# Tuning a minibinder against TagF

TagF is a protein associated with the bacterial type VI secretion system. The target here comes from an unclassified Pseudoalteromonas and may represent one domain of the protein. Its binding site combines a strand available for backbone pairing with neighboring helices and loops rich in aromatic and aliphatic side chains.

Target sequence: MSDTIINIGYLGKVPSLGDFVQDNVSKAFSEHWEQWLQAAIAVSKEQLGEAWQDNYLVAPVWHFALSPNIVGDNGVMGTIIPSMDAVGRHYPFTLLSETQSDPIAILNSGVFSLEYEDVVLKVLEGSVDLFSWRKEVTQTLNIMTAEKSRSAILIHPIKTKRVRRLNFQVLSCQIMF

Starting minibinder, 63 residues: MIYKIQPEIREEDKNGPLIIYHVTVKTKKGKYEIYFYHESKDYNFGFAKALIEVMVEDILKRN

The predicted pose of the binder on its target:
Amino acid sequence: MSDTIINIGYLGKVPSLGDFVQDNVSKAFSEHWEQWLQAAIAVSKEQLGEAWQDNYLVAPVWHFALSPNIVGDNGVMGTIIPSMDAVGRHYPFTLLSETQSDPIAILNSGVFSLEYEDVVLKVLEGSVDLFSWRKEVTQTLNIMTAEKSRSAILIHPIKTKRVRRLNFQVLSCQIMF
Amino acid sequence: MIYKIQPEIREEDKNGPLIIYHVTVKTKKGKYEIYFYHESKDYNFGFAKALIEVMVEDILKRN
Repeated sequence: MSDTIINIGYLGKVPSLGDFVQDNVSKAFSEHWEQWLQAAIAVSKEQLGEAWQDNYLVAPVWHFALSPNIVGDNGVMGTIIPSMDAVGRHYPFTLLSETQSDPIAILNSGVFSLEYEDVVLKVLEGSVDLFSWRKEVTQTLNIMTAEKSRSAILIHPIKTKRVRRLNFQVLSCQIMF
Repeated sequence: MIYKIQPEIREEDKNGPLIIYHVTVKTKKGKYEIYFYHESKDYNFGFAKALIEVMVEDILKRN
């Protein structure tokens, strides 16, 4: 018997709090994720130099879908938000859920809609209640997932359409041993 | 390493292009798929590329 339940975890910094927040995320996962984020921040700072902070402050939210065995036994999907703590230290806030869906199916489902983004971004408000926020995000995702269940399995994305669309360039990178 | 990350642009009807970073890593131990994406017309942060590169390096070190 299968259930479609999205179980949200999160970690990072939020403007309303002075300390790193984390819930429903394994310690091993969070240590890997934090190491990766810190490294990526360092690399992007090197690339952007003095422009880094301005670019960070206007960065979009990033959605992700990762296959199994990248950050744990299961695949993960979620969103990274440019954030900061109460004293203004810039560090992303990440929400995530384990998933049994293939990453391409998650991408094609459109589950991370603009409506979802509006709800997620409430975490940046100065008086956010993380319990209420997580419930609202979870409810939004469950609604989106239910609405997309019939079309979530798109093997043939519209990018092959012959209408006047932007060109699609898909670059798959394979690493050889 | 011999991989490149180049964004795919997918036009959506009403919100502007969807910018997609996709990487597949194949090793002796398995196949790993990474997608990062956002909806923005004119953003260039470089963060997603850096994060993907760090993830790929870690995957390779495990193998």

The binder's third strand pairs with target His63, Ala65 and Ser67, while its helix lies against target Trp36 and Ala40. Each candidate is a mutation of the working design, the best sequence so far, and is compared with it. All structures and outcomes are computed predictions, and none has been tested experimentally.

## 1. p.Tyr37Arg

What happens when arginine replaces a tyrosine in the binder's pairing strand?

Result: The candidate ranks about level with the working design, so tyrosine stays. Arginine preserves the contacts with target His63 and Leu107 and adds a hydrogen bond to the backbone of target Phe112. As the pose shifts, binder Tyr35 takes over from binder Arg10 in bonding to target Asn108.

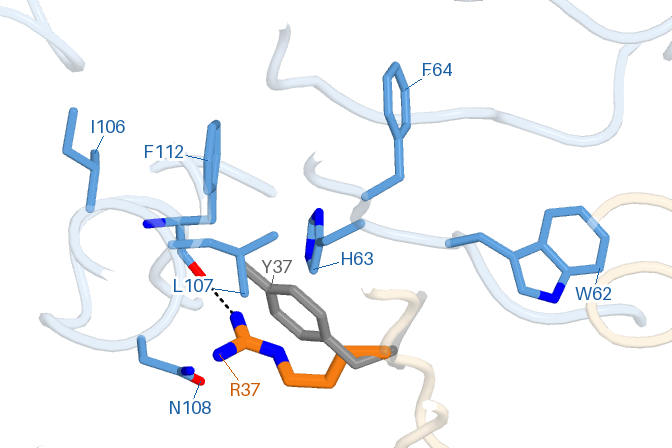
p.Tyr37Arg, with the old side chain in gray, the new one in orange, and target residues including His63, Leu107 and Phe112 in blue. Each close-up shows one of several predicted models, with close polar atoms joined by dashes; the text counts only contacts that most of the models share.

## 2. p.Phe45His

How does a more polar ring fare in the binder's helix?

Result: The predicted effect is neutral, and the mutation is set aside. The pose moves, but neither ring makes a lasting contact with TagF.

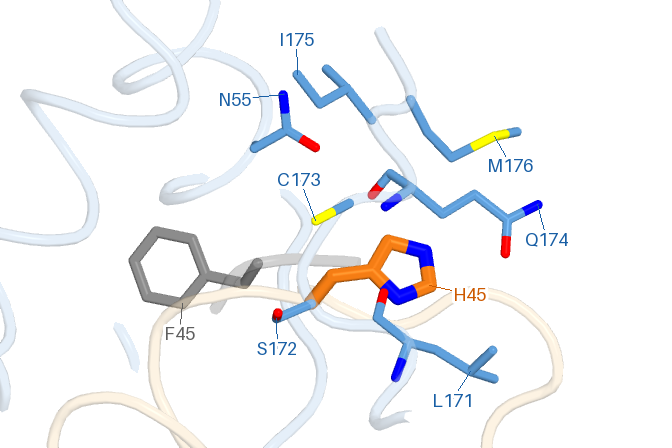
p.Phe45His, with target Asn55 and Leu171 through Met176.

## 3. p.Glu33Ser

What does a short, uncharged serine do in place of this third-strand glutamate?

Result: Affinity is expected to stay about the same, so glutamate remains. Both residues hydrogen-bond to target Ser67 through their backbone, which probably explains why this side-chain swap matters little.

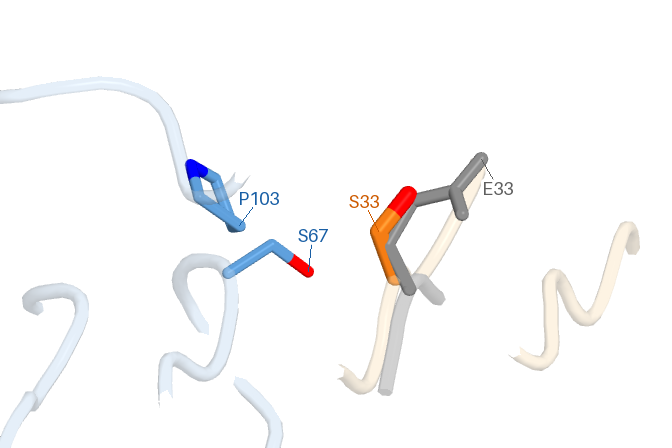
p.Glu33Ser, with target Ser67 and Pro103.

## 4. p.Tyr21Phe

What follows from removing a hydroxyl in the binder's second strand?

Result: The ranking hardly moves, and tyrosine is retained. Either ring rests against target Trp62. Phenylalanine also reaches target Phe168, while binder Tyr43 loses touch with target Ala59.

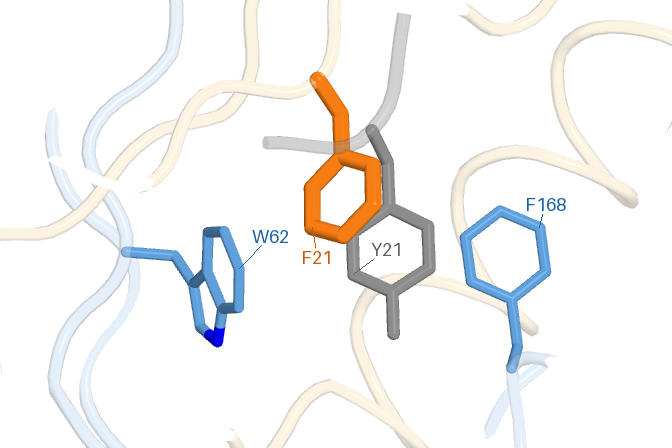
p.Tyr21Phe, with target Trp62 and Phe168.

## 5. p.Val23Leu

How does a larger aliphatic residue fare in the same strand?

Result: Predicted affinity is essentially unchanged, and valine stays. Neither side chain engages the target steadily.

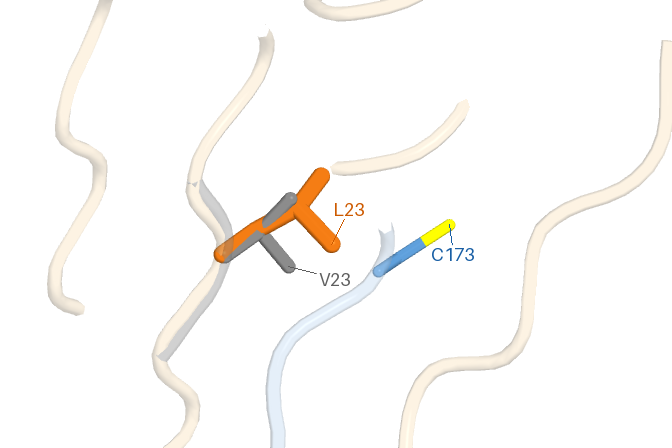
p.Val23Leu, with target Cys173.

## 6. p.Gln6Leu

What if a polar residue in the binder's first strand becomes hydrophobic?

Result: The candidate ranks alongside the working design and is not adopted. Leucine, like glutamine, finds no consistent partner on TagF.

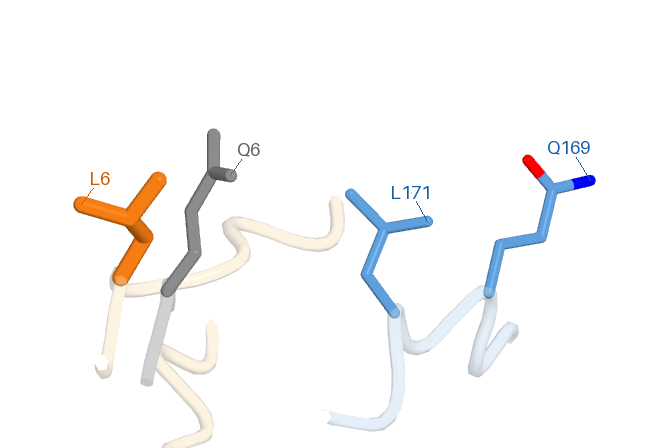
p.Gln6Leu, with target Gln169 and Leu171.

## 7. p.Lys31Arg

Does the type of positive side chain matter at this third-strand position?

Result: The predicted effect is negligible, so lysine remains. Although the pose shifts, both residues only graze target Ser67.

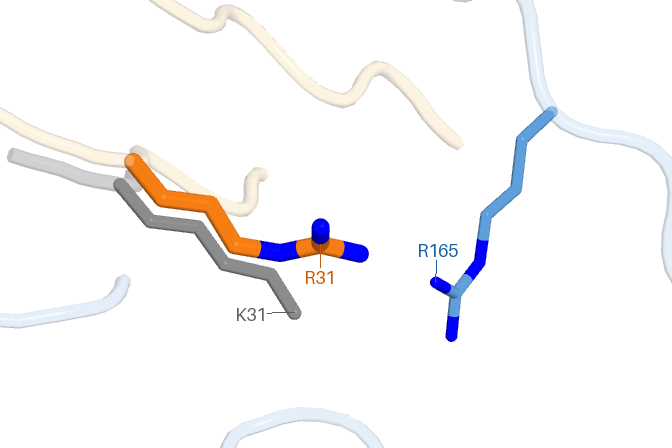
p.Lys31Arg, with target Arg165.

## 8. p.Phe47Leu

What happens when leucine replaces a target-facing ring on the binder's helix?

Result: The mutation is expected to enhance affinity, and it enters the working design. Phenylalanine lies against target Leu37, Ala40 and Ile41, whereas leucine meets target Ser44 and Leu48, farther along that helical surface.

In the shifted pose, binder Phe36, Met55 and Asp58 gain contacts with target Trp36, Ile70 and His32, respectively. Binder Phe36 leaves target Ile80, and binder Tyr43 leaves target Ala59 and Pro60. The smaller, still hydrophobic leucine may let the helices settle together more comfortably, spreading the benefit beyond the mutated position.

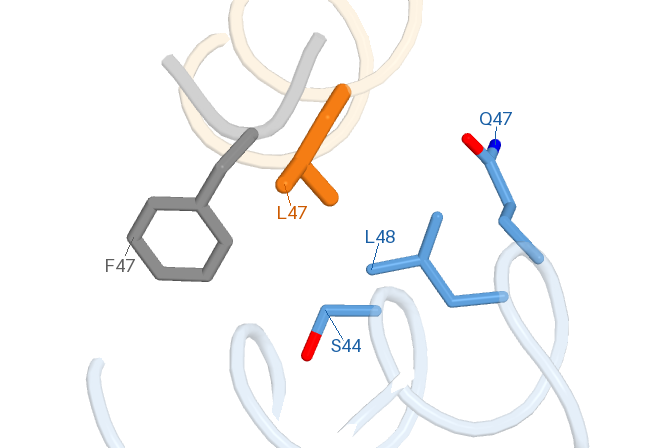
p.Phe47Leu, with the old binder overlaid on the new pose and target Ser44, Gln47 and Leu48 shown.

## 9. p.Tyr37Arg

How does this arginine fare with binder Leu47 in place?

Result: The candidate ranks lower, and tyrosine stays. In this working design, binder Tyr37 contacts target Phe112 as well as His63 and Leu107. Arginine holds the latter two but misses Phe112, suggesting that an aromatic ring suits this patch better.

Elsewhere, binder Ile20, Tyr35 and Leu47 separate from target Leu107, Pro103 and Leu48, respectively, although Tyr35 picks up target Asn108.

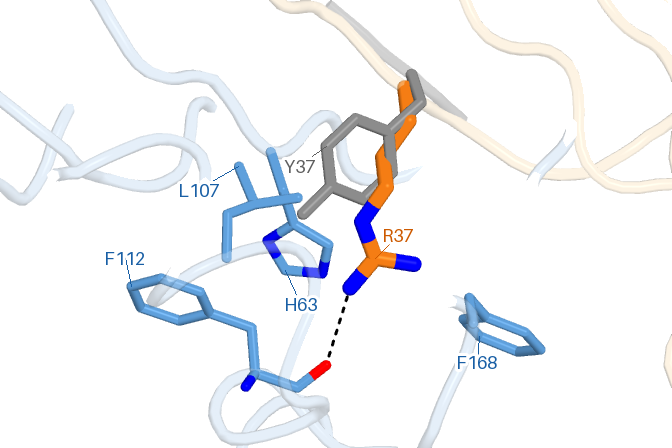
p.Tyr37Arg, with the old binder overlaid on the new pose and target His63, Leu107, Phe112 and Phe168 shown.

## 10. p.Leu60Val

What does a smaller side chain do near the end of the binder's helix?

Result: Little change in affinity is expected, and leucine is kept. Neither residue has a steady target contact. Binder Met55 slips away from target Leu66 and Ile70 without an evident cost.

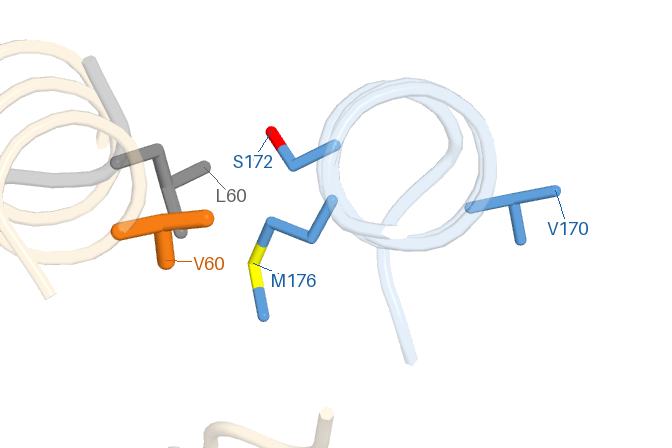
p.Leu60Val, with target Val170, Ser172 and Met176.

## 11. p.Asn15Thr

What if threonine replaces asparagine in the loop after the binder's first strand?

Result: The two designs rank about equally, so asparagine stays. The residue's contact moves from target Leu114 to neighboring Ser113, and binder Arg10 gains a hydrogen bond to the backbone of target Leu107.

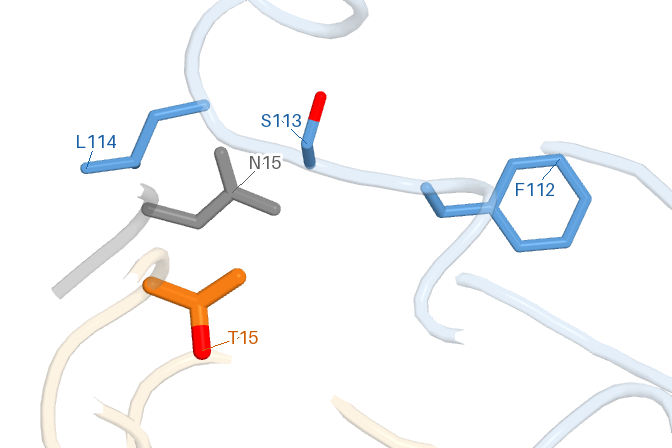
p.Asn15Thr, with target Phe112, Ser113 and Leu114.

## 12. p.Leu51Asn

How does a polar amide fare on the contact face of the binder's helix?

Result: The predicted effect is neutral, and leucine remains. Asparagine preserves the contacts with target Trp36 and Ala40 and adds a hydrogen bond to target Ser44. Binder Pro7 also gains backbone pairing with target Leu166. These additions may offset the loss of hydrophobic surface.

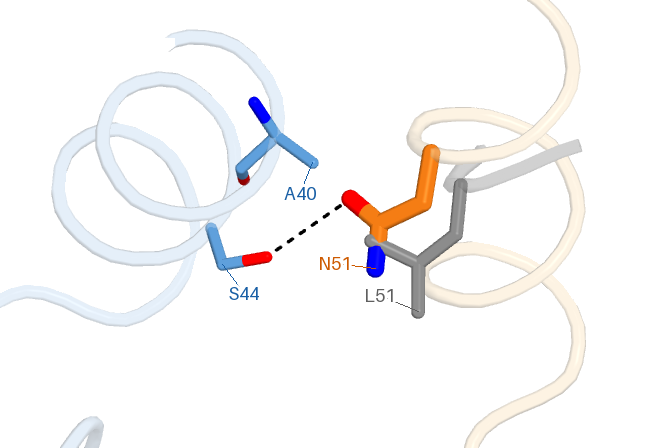
p.Leu51Asn, with target Ala40 and Ser44.

## 13. p.Gln6Arg

What does a positive charge do at this first-strand position?

Result: The ranking is much the same, and the mutation is dropped. Binder Gln6 only brushes target Arg165, and arginine makes no lasting contact, so there seems to be little at stake.

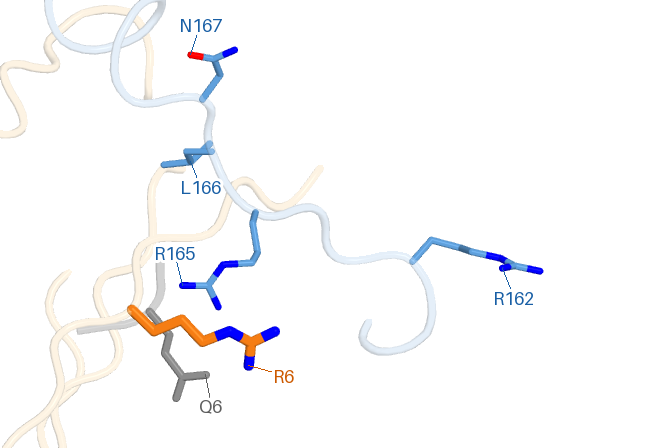
p.Gln6Arg, with target Arg162, Arg165, Leu166 and Asn167.

## 14. p.Glu11Asn

What happens when a binder loop loses a negative charge?

Result: Expected affinity holds steady, and glutamate stays. Neither residue touches TagF consistently.

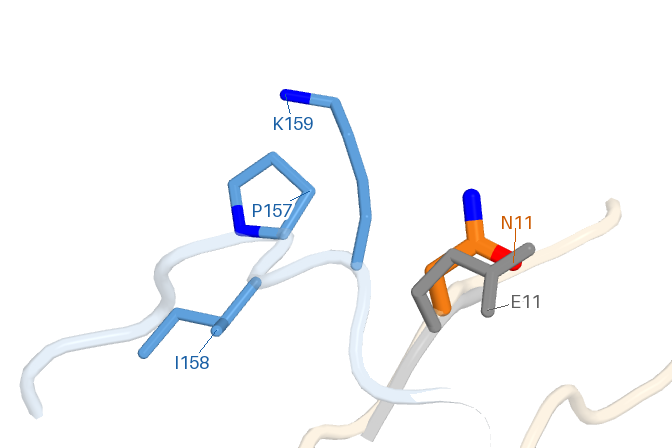
p.Glu11Asn, with target Pro157, Ile158 and Lys159.

## 15. p.Arg10Lys

Does the type of positive side chain matter at this first-strand position?

Result: The mutation is expected to reduce affinity, so arginine is retained. Binder Arg10 rests on target Leu107 and hydrogen-bonds to target Asn108, while lysine barely reaches either. Binder Asp58 also loses its hold on target His32 as the pose shifts.

Because the charge is preserved, the likely difference is arginine's longer reach and its flat guanidinium group, which can pack and donate hydrogen bonds at once.

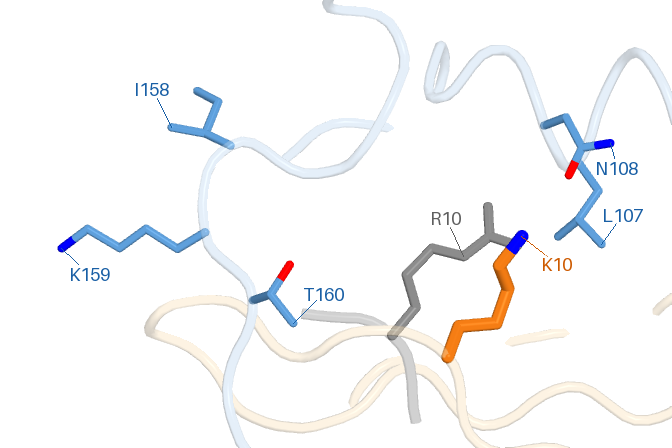
p.Arg10Lys, with target Leu107, Asn108 and Ile158 through Thr160.

## 16. p.Lys4Arg

What does the reverse swap do earlier in that strand?

Result: The candidate roughly ties with the working design and is left behind. Neither side chain has a stable partner on the target.

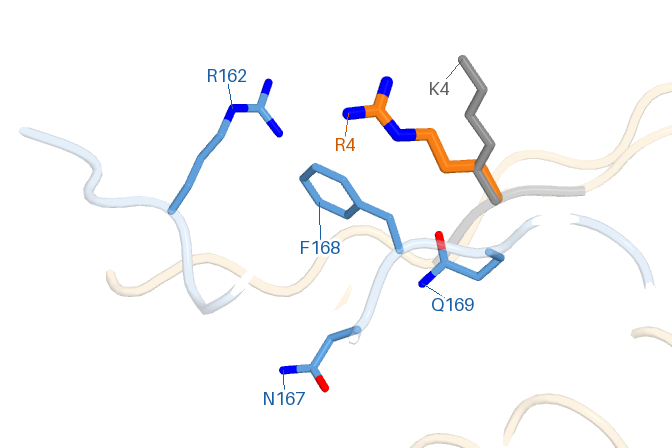
p.Lys4Arg, with target Arg162 and Asn167 through Gln169.

## 17. p.Glu8Gln

What if a first-strand acid becomes its neutral amide?

Result: No clear change in affinity is predicted, and glutamate remains. It only skims target Val163, whereas glutamine packs there and hydrogen-bonds to target Arg165. The contacts do not explain why these gains bring no advantage.

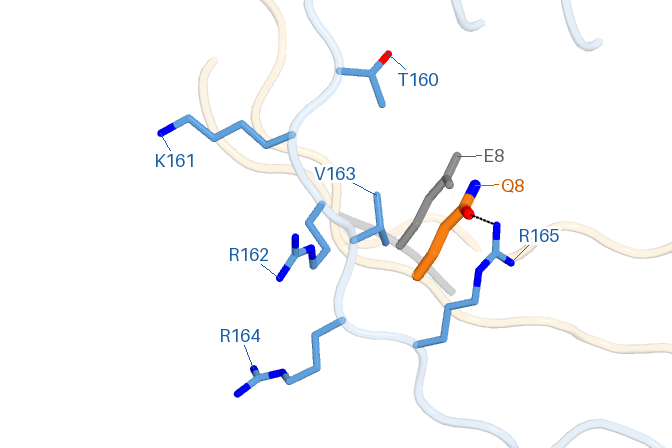
p.Glu8Gln, with target Thr160 through Arg165, including Val163.

## 18. p.Gly16Pro

How does proline fare in place of a glycine in the binder's loop?

Result: The predicted effect is positive, and Pro16 joins Leu47 in the working design. Glycine has no steady target contact, while the proline ring sits against target Leu114. Proline also restricts the backbone, so it may steady the loop while supplying hydrophobic surface.

Binder Arg10 gains a bond to the backbone of target Leu107, though that bond also appears with the neutral p.Asn15Thr and is unlikely to explain the gain alone. Binder Leu47 and Asp58 give up packing against target Leu48 and His32, respectively.

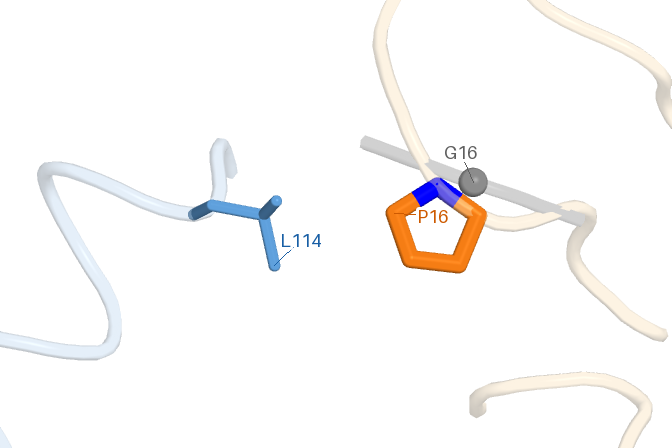
p.Gly16Pro, with target Leu114.

## 19. p.Tyr37Arg

How does this arginine fare alongside binder Pro16 and Leu47?

Result: The candidate ranks far lower, and tyrosine stays. Arginine keeps the contacts with target His63 and Leu107 but trades packing against target Phe112 for a hydrogen bond to its backbone. Binder Arg10 loses its interactions with target Leu107 and Asn108, while binder Tyr35 takes up Asn108.

A similar rearrangement is harmless in candidate 1. The present design may have more to lose, since its Tyr37 and Arg10 both engage this patch more fully.

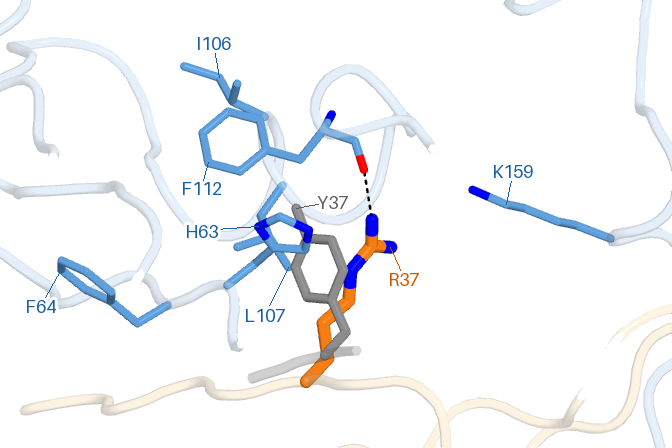
p.Tyr37Arg, with target residues including His63, Leu107 and Phe112.

## The final design

The best design overall is p.Gly16Pro + p.Phe47Leu. It ranks higher than the start, and its interface is predicted with confidence.

Final sequence: MIYKIQPEIREEDKNPPLIIYHVTVKTKKGKYEIYFYHESKDYNFGLAKALIEVMVEDILKRN

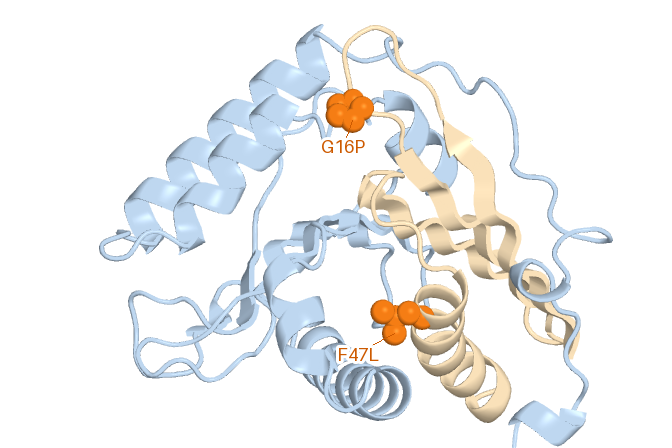
The final complex, with TagF in pale blue, the binder in pale orange, and the side chains from p.Gly16Pro + p.Phe47Leu as orange spheres.

## What TagF wants from a binder

The predictions favor a strand whose backbone pairs with target His63, Ala65 and Ser67, supplied here by binder Tyr37, Tyr35 and Glu33. Between them, hydrophobic Ile34 and Phe36 cover target Trp62, Phe64, Leu66 and Ile70. The final model also pairs binder Ile9 with target His156.

On the binder's helix, leucine is favored over phenylalanine at position 47, while nonpolar Val54 and Met55 lie against target Trp36. Around target Leu107, Asn108, Phe112 and Leu114, the preferred binder residues are arginine at 10, proline at 16 and tyrosine at 37.

The predictions argue against lysine at binder position 10, and against arginine at 37 once the tyrosine there reaches target Phe112. Swaps among residues that stay clear of the target offer little, and an extra hydrogen bond does not guarantee a higher rank. A mutation tolerated in one design needs checking again when the pose changes.